Nanobody mutations against a Bradyrhizobium BLUF domain-containing protein

The target was a BLUF domain-containing protein from Bradyrhizobium: MFGTWLYVSISTLEENGNDEIAGIRSNEQSRNPELGLTGVLIFSGRHFAQFLEEPDAGLETMKAAIFRDQRHKGVLTLQSQSAERRRYGRWALAYSGRASFIDRVLSEALRDHDGRKLLSYMDHFVADIR

The starting nanobody, numbered sequentially along its chain, was: QVQLVESGGGLVQVGGSLRLSCVVSGSDFSIDAVGWYRQAPGKRREMVADIFGDGNTNYAGSVKGRFTISRDNAKKTSYLQMNNVKPEDTGVYYCRLFSLFGYWGQGTQVTVSS

Here is the predicted structure of the unmutated complex.
């Protein structure tokens, strides 16, 4: 069984996010399929969204760390559930950019408290980064 | 950018002791939680121990009472003291930084020999 967590948040990195995001893309760890954590991160310039999945103990520690992380605020849980199988085979930064339609998807998920459309976009982005 | 480097792995006899180190750069280490995980051949990576910035700790049941996790915030380093090691402790040990992005080190091999 895997714990799963989908959230959206407001970035505090609007002006300087590129350097921090670039460091993530160059970290070989984020692409290692042997990690216990899998999922997707999206950075739209003004928002973050992330889907995470891993065994229970690691996910709860990760949630606590993410809620405390000062690079974002207003963390809203959109889904939190158990699953028998992983949704993704690895952890990926699937999108980092300023496309207004991506940011709109994230801001709508935050406003409406509904992650279904967002999760569909995450699946699409993961398929494209292969 | 954040980097994690593990060291201190190697061969150790059953019942022996070994201390692993994880040096973290590029983050505010004092507030982030640090974890140690291990992966044996053919198995998925599993939690061993974690430690929060305030010093609060958690351990997997299989290592409780034998392993001790600690941190030195001035050196941005976490330690895993492994005592009374068993053959099932063999594997690659990874440190992990718990933050918005999740970071892992490259791992250090521990091999327990009889």
């Amino acid at each position: 069984m895997f714990g799963t967590w989908l959230y959206v948040s407001i970035s505090t990195l609007e002006e300087n996010g590129n350097d921090e995001i670039a460091g993530i893309r160059s970290n070989e760890q984020s692409r290692n399929p042997e990690l216990g954590l899998t999922g997707v991160l999206i950075f739209s310039g003004r928002h973050f969204a992330q889907f995470l999945e891993e065994p229970d103990a690691g996910l709860e520690t990760m949630k606590a760390a993410i809620f405390r992380d000062q690079r974002h605020k207003g963390v809203l849980t959109l889904q939190s559930q158990s699953a028998e199988r992983r949704r993704y085979g690895r952890w990926a930064l699937a999108y980092s950019g300023r496309a207004s339609f991506i940011d709109r998807v994230l801001s709508e998920a935050l406003r409406d408290h509904d992650g279904r459309k967002l999760l569909s976009y995450m699946d699409h982005f993961v398929a494209d980064i292969r | 950018q954040v980097q994690l480097v593990e060291s201190g792995g190697g061969l150790v006899q059953v019942g022996g002791s070994l201390r692993l180190s994880c040096v973290v750069s590029g983050s505010d280490f004092s507030i982030d939680a640090v974890g140690w995980y291990r992966q044996a051949p053919g198995k998925r990576r599993e939690m061993v121990a974690d430690i929060f910035g305030d010093g609060n700790t958690n351990y997997a049941g299989s290592v409780k009472g034998r392993f001790t996790i600690s941190r030195d915030n001035a050196k941005k380093t976490s330690y895993l003291q492994m005592n009374n090691v068993k053959p099932e402790d063999t594997g690659v040990y990874y440190c992990r930084l718990f933050s918005l992005f999740g970071y892992w080190g490259q791992g250090t091999q521990v091999t327990v020999s009889s």

Every structure and effect reported here came from computed prediction, not measurement.

The first candidate made Phe98Val and Leu100Ser in the binder's CDR3. Phe98 had rested on target Thr61 and Met62, while Leu100 lay against target Phe48, Asp69, Arg71 and His72, its backbone hydrogen bonded to Gln50 and Asp69. The binding prediction was a loss relative to the start. No reliable pose emerged; the smaller side chains probably left nonpolar surface uncovered.

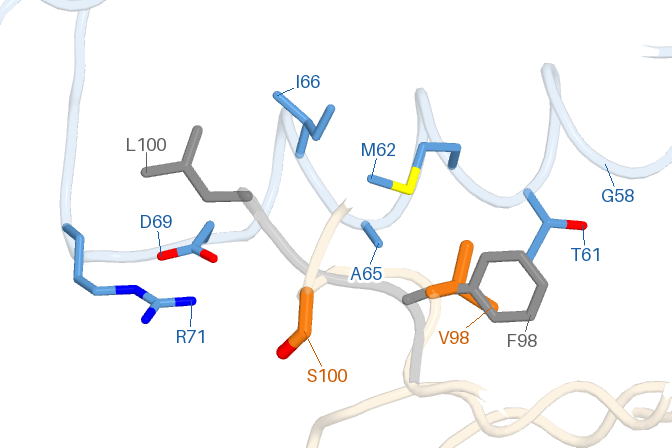
Phe98Val and Leu100Ser on the earlier pose, with old side chains gray, new ones orange, and target residues including Met62 and Asp69 blue. Throughout, dashed lines are the polar contacts of just the one model drawn; some don't hold up in repeat predictions, and the text doesn't count them.

Phe98Met and Leu100Ile replaced the same two starting residues. Predicted affinity rose, making this the best design so far. Both positions kept their contacts, and Ile100 also reached target Leu41. Binder Asp32 and Asp54 gained salt bridges to target Arg71 and Arg68 respectively, and binder Phe52 met target Ala65. Reshaping the loop while keeping it hydrophobic may have seated the nanobody better.

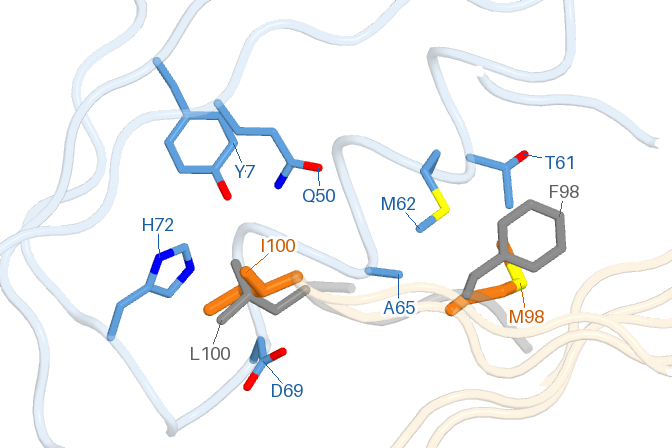
Phe98Met and Leu100Ile with target Thr61, Met62, Asp69 and His72.

Ile100Pro came with Phe101Arg, altering the new isoleucine and a ring that touched target Glu20, Ile21, Ile24, Leu41, Phe48 and Arg71. Computed binding strength shrank sharply. The binder could not be placed with confidence. Proline lacks a backbone hydrogen bond donor and arginine brings charge to a largely nonpolar patch, so either could have been responsible.

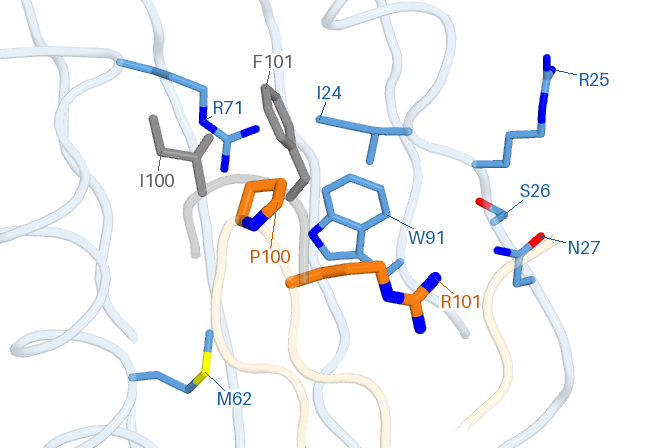
Ile100Pro and Phe101Arg with target Ile24, Met62 and Arg71.

In CDR1, Asp32Gly and Ala33Trp replaced an aspartate that paired with target Arg71, near the like-charged Asp69, and an alanine that grazed target Ala65. With these applied, binding was expected to stay about flat, and neither was kept. The pose changed, with Trp33 against target Gly36 and Leu37, and Gly32 skimming target Thr61, Met62 and Ala65. New packing may have offset the lost salt bridge.

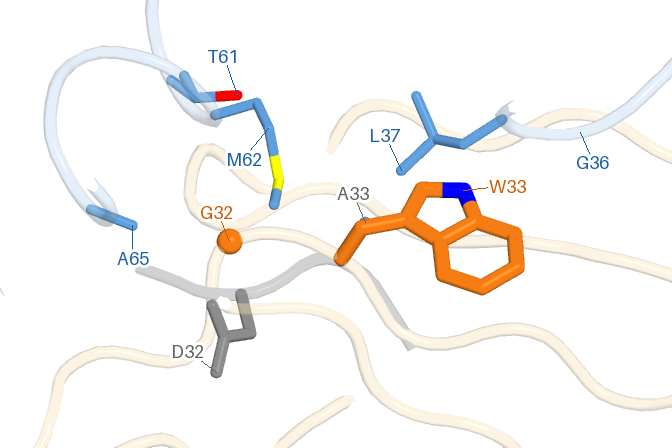
Asp32Gly and Ala33Trp with target Gly36, Leu37 and Ala65, the old binder overlaid on the new pose.

Asp32Glu lengthened that partner of target Arg71, and Ile100Leu restored the original residue beside target Leu41 and Phe48. In this binder, the pair greatly reduced predicted binding. There was no dependable pose to explain why such conservative changes cost so much.

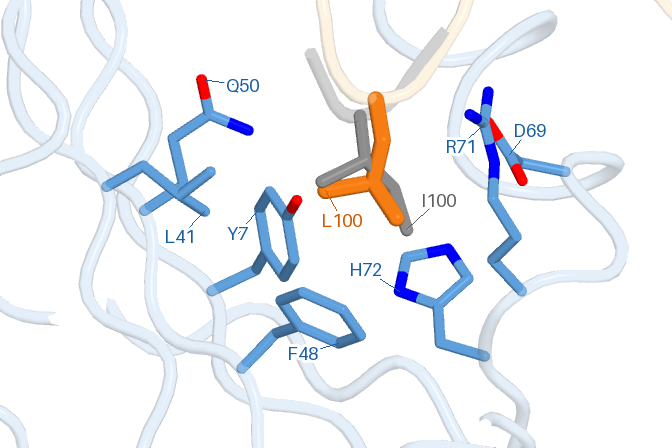
Ile100Leu with target Leu41, Phe48 and His72.

Arg96Asn and Gly102Asp followed in CDR3. Arg96 had formed a salt bridge with target Glu54 and leaned on Met62, whereas Gly102 had no consistent contact. Applied to the best design so far, they strongly disfavored modelled binding, and the pose was uncertain. Removing a positive charge and adding a negative one may have been unfavorable near target Glu54.

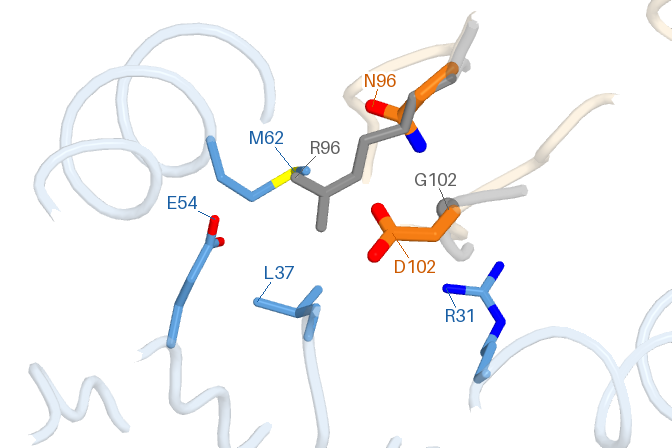
Arg96Asn and Gly102Asp with target Arg31, Leu37, Glu54 and Met62.

Asn58His changed a CDR2 residue with no lasting target contact, and Ile100Pro changed the residue whose backbone held target Gln50 and Asp69. The prediction was a large loss of binding, with no settled pose. This second setback with proline suggested that the backbone at binder position 100 mattered, although proline was never tested alone.

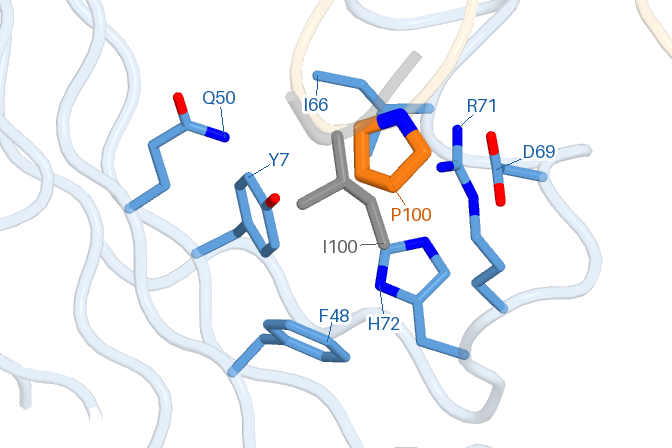
Ile100Pro with target Phe48, Gln50 and Asp69.

Asp54Arg and Arg96Lys altered the binder's salt bridge partners for target Arg68 and Glu54, respectively. Predicted affinity sank below that of the best design so far. Both bridges disappeared, although Lys96 still touched target Met62 and binder Ser99 gained a hydrogen bond to target Arg71. Arg54 made no stable contact, plausibly because target Arg68 repelled it.

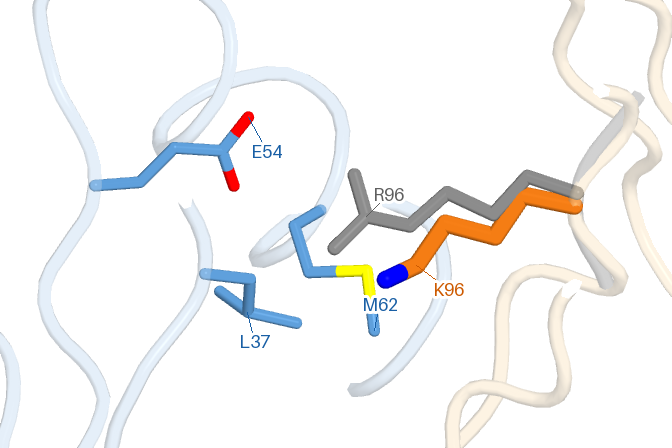
Arg96Lys with target Leu37, Glu54 and Met62.

Ile100Gln and Phe101Met replaced the two residues that shared target Leu41 and Phe48. The modelled strength of binding fell steeply. No trustworthy pose was found, but a polar amide and a flexible chain were probably poor substitutes for a branched hydrocarbon and a flat ring.

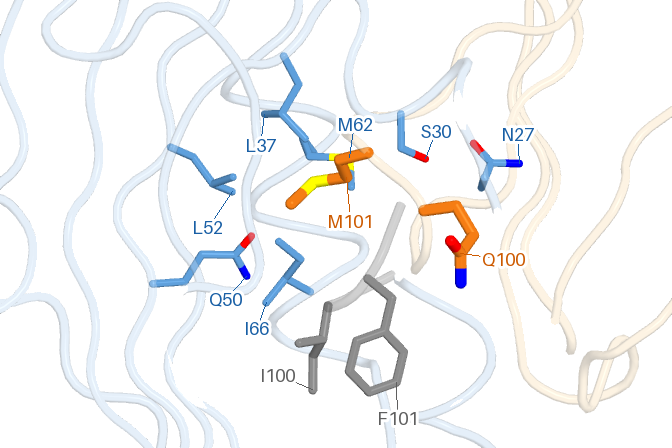
Ile100Gln and Phe101Met on the earlier pose, with target Leu37, Gln50 and Met62.

Asp54Leu and Phe101Pro exchanged the acid facing target Arg68 and the ring lying on target Ile21 and Ile24. With both in place, binding was predicted to go far down. The binder's placement was unresolved. Leucine cannot form a salt bridge, and proline may have both covered less surface and bent the loop.

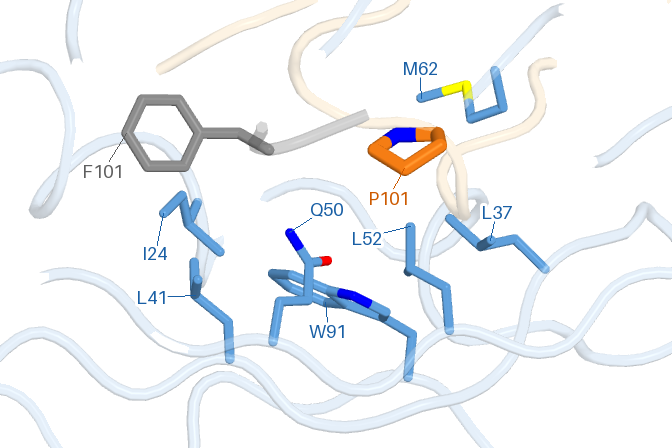
Phe101Pro on the earlier pose, with target Ile24, Leu37 and Leu41.

Phe101Gln changed that ring again, alongside Ser99Met, at a serine that only brushed target Met62, Ile66, Asp69 and Arg71. In this binder, they severely reduced computed binding and left no clear pose. Every replacement of Phe101 had accompanied a large loss, pointing to a need for the ring, though each came with another mutation.

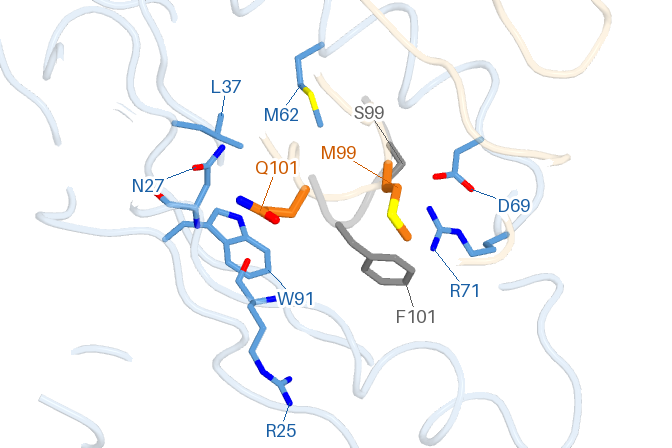
Ser99Met and Phe101Gln with target Met62, Asp69 and Arg71.

Asp32Glu and Ser99Ile revisited the acid paired with target Arg71 and the same lightly engaged serine. Applied to the best design so far, they were predicted to disfavor binding. Glu32 kept the salt bridge and Ile99 met target Asp69, but binder Ile100, Phe101 and Tyr103 lost contact with target Arg71, Glu20 and Asn27, respectively. Bulk at position 99 may have displaced CDR3.

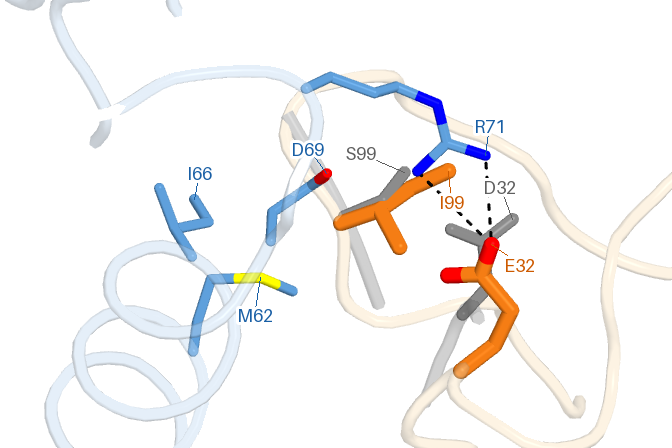
Asp32Glu and Ser99Ile with target Met62, Ile66, Asp69 and Arg71.

Ile31Pro and Ala33Val changed CDR1, where Ile31 had no regular contact and Ala33 just reached target Ala65. The binding prediction was a gain, and both were carried forward. Val33 sat more fully against Ala65, while Pro31 remained unengaged. Binder Ser99 gained a hydrogen bond to target Arg71, binder Asp32 left both Arg71 and the like-charged Asp69, and binder Phe52 left Ala65. Better packing or a stiffer loop could have accounted for the gain.

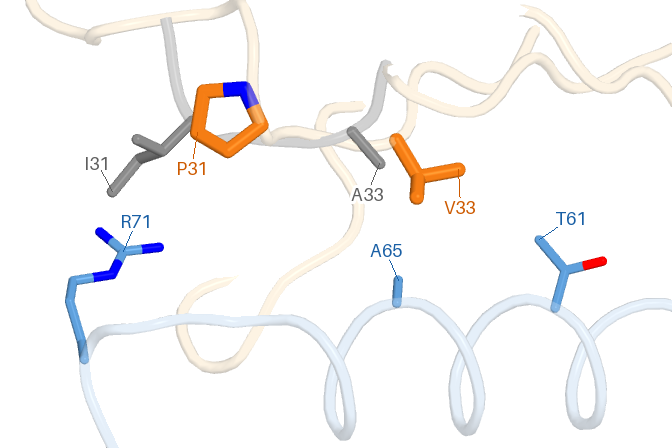
Ile31Pro and Ala33Val with target Thr61, Ala65 and Arg71.

Asp32Glu was then combined with Asp50Asn in CDR2. Binder Asp32 now lacked a steady partner, and Asp50 was hydrogen bonded to target Thr61. Predicted affinity rose far above that of the best design so far, and this candidate took its place. Glu32 bridged to target Arg71, while Asn50 only grazed Thr61. Binder Tyr103 gained a hydrogen bond to the backbone of target Glu20, the backbone of binder Trp104 gained one to target Asn27, and binder Phe52 traded target Thr61 for Ala65. Binder Arg96 lost its salt bridge and Ser99 its hydrogen bond. Since Asp32Glu had also appeared in losing candidates, the benefit may have depended on Asn50 or the altered CDR1.

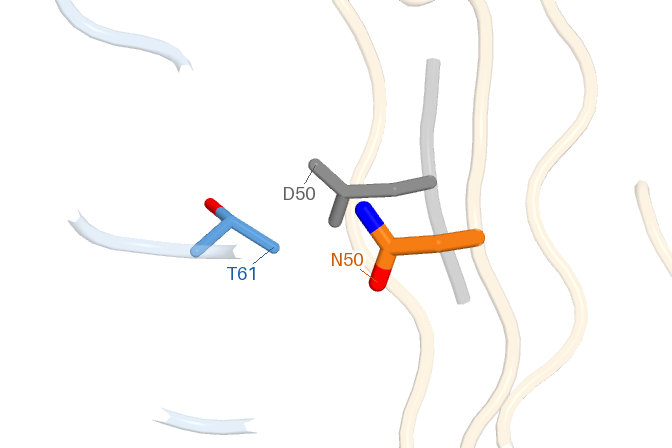
Asp50Asn with target Thr61.

Val33Phe and Gly102Gln enlarged a residue resting on target Ala65 and another scarcely reaching target Ser30. Computed binding strength shrank. Phe33 covered target Ala64, Ala65 and Arg68, and Gln102 met target Leu37 and Trp91. Binder Arg96 and Ser99 regained their polar contacts, but binder Phe52 lost target Ala64 and Ala65, and binder Arg44 lost target Pro55. The added bulk seemed to displace existing packing.

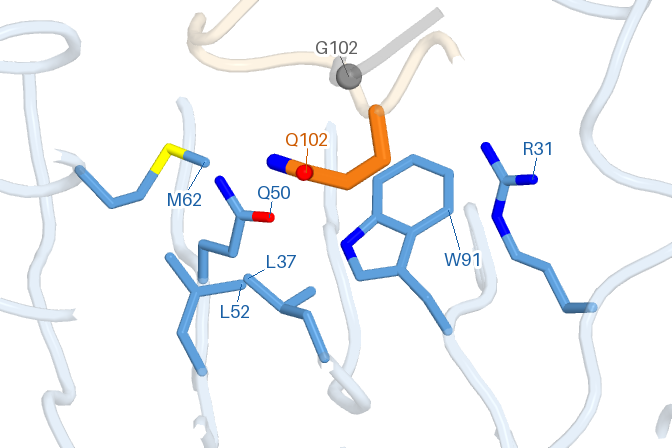
Gly102Gln with target Leu37, Met62 and Trp91.

Met98Arg and Ile100Leu replaced the methionine on target Thr61 and Met62 and the isoleucine against target Leu41 and Phe48. With these applied, binding was expected to drop heavily. No convincing pose remained. Burying arginine's charge was a plausible cost, and leucine may have contributed.

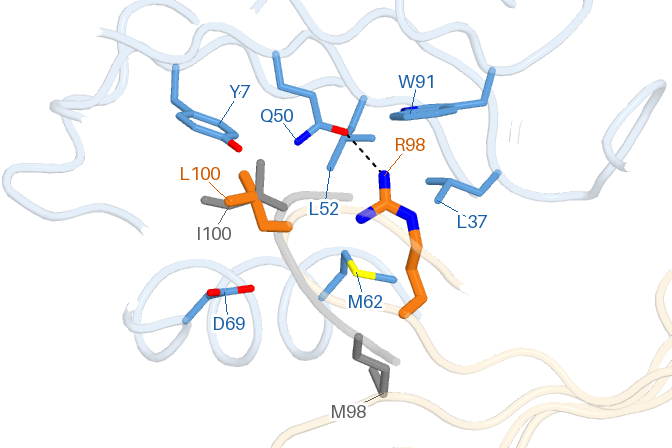
Met98Arg and Ile100Leu with target Gln50, Met62 and Asp69.

The best design overall carried Ile31Pro, Asp32Glu, Ala33Val, Asp50Asn, Phe98Met and Leu100Ile. It had a confidently modelled interface and was predicted to bind far better than the start.

Its sequence was: QVQLVESGGGLVQVGGSLRLSCVVSGSDFSPEVVGWYRQAPGKRREMVANIFGDGNTNYAGSVKGRFTISRDNAKKTSYLQMNNVKPEDTGVYYCRLMSIFGYWGQGTQVTVSS

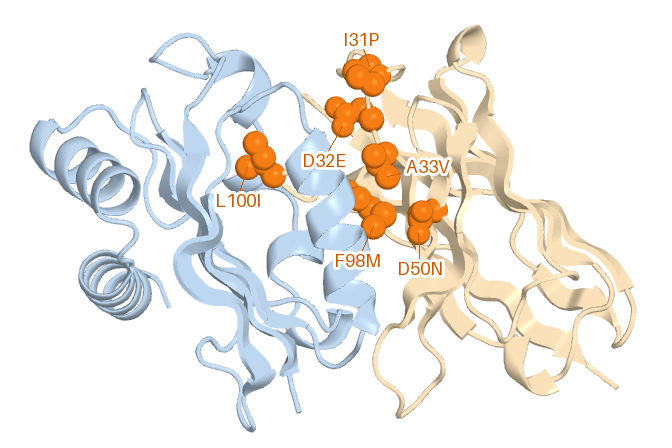
The whole final complex, with the target pale blue, the binder pale orange and side chains that differ from the start as orange spheres.

The predictions favored a hydrophobic CDR3 core: flexible Met98 on target Thr61 and Met62, branched Ile100 on target Leu41 and Phe48 with its backbone bonded to Gln50 and Asp69, and aromatic Phe101 on target Ile21 and Ile24. Around it, they favored acids at binder positions 32 and 54 facing target Arg71 and Arg68, proline at 31 with a modest hydrophobic residue at 33, and neutral asparagine at 50. Binder Phe52, Arg96, Tyr103 and Trp104 added packing. Because mutations came in pairs, these individual preferences remained inferences. The changes to avoid appeared to be proline, polar or charged residues in the core, loss of the ring at 101 or the acid at 54, and added bulk at binder positions 99 and 102.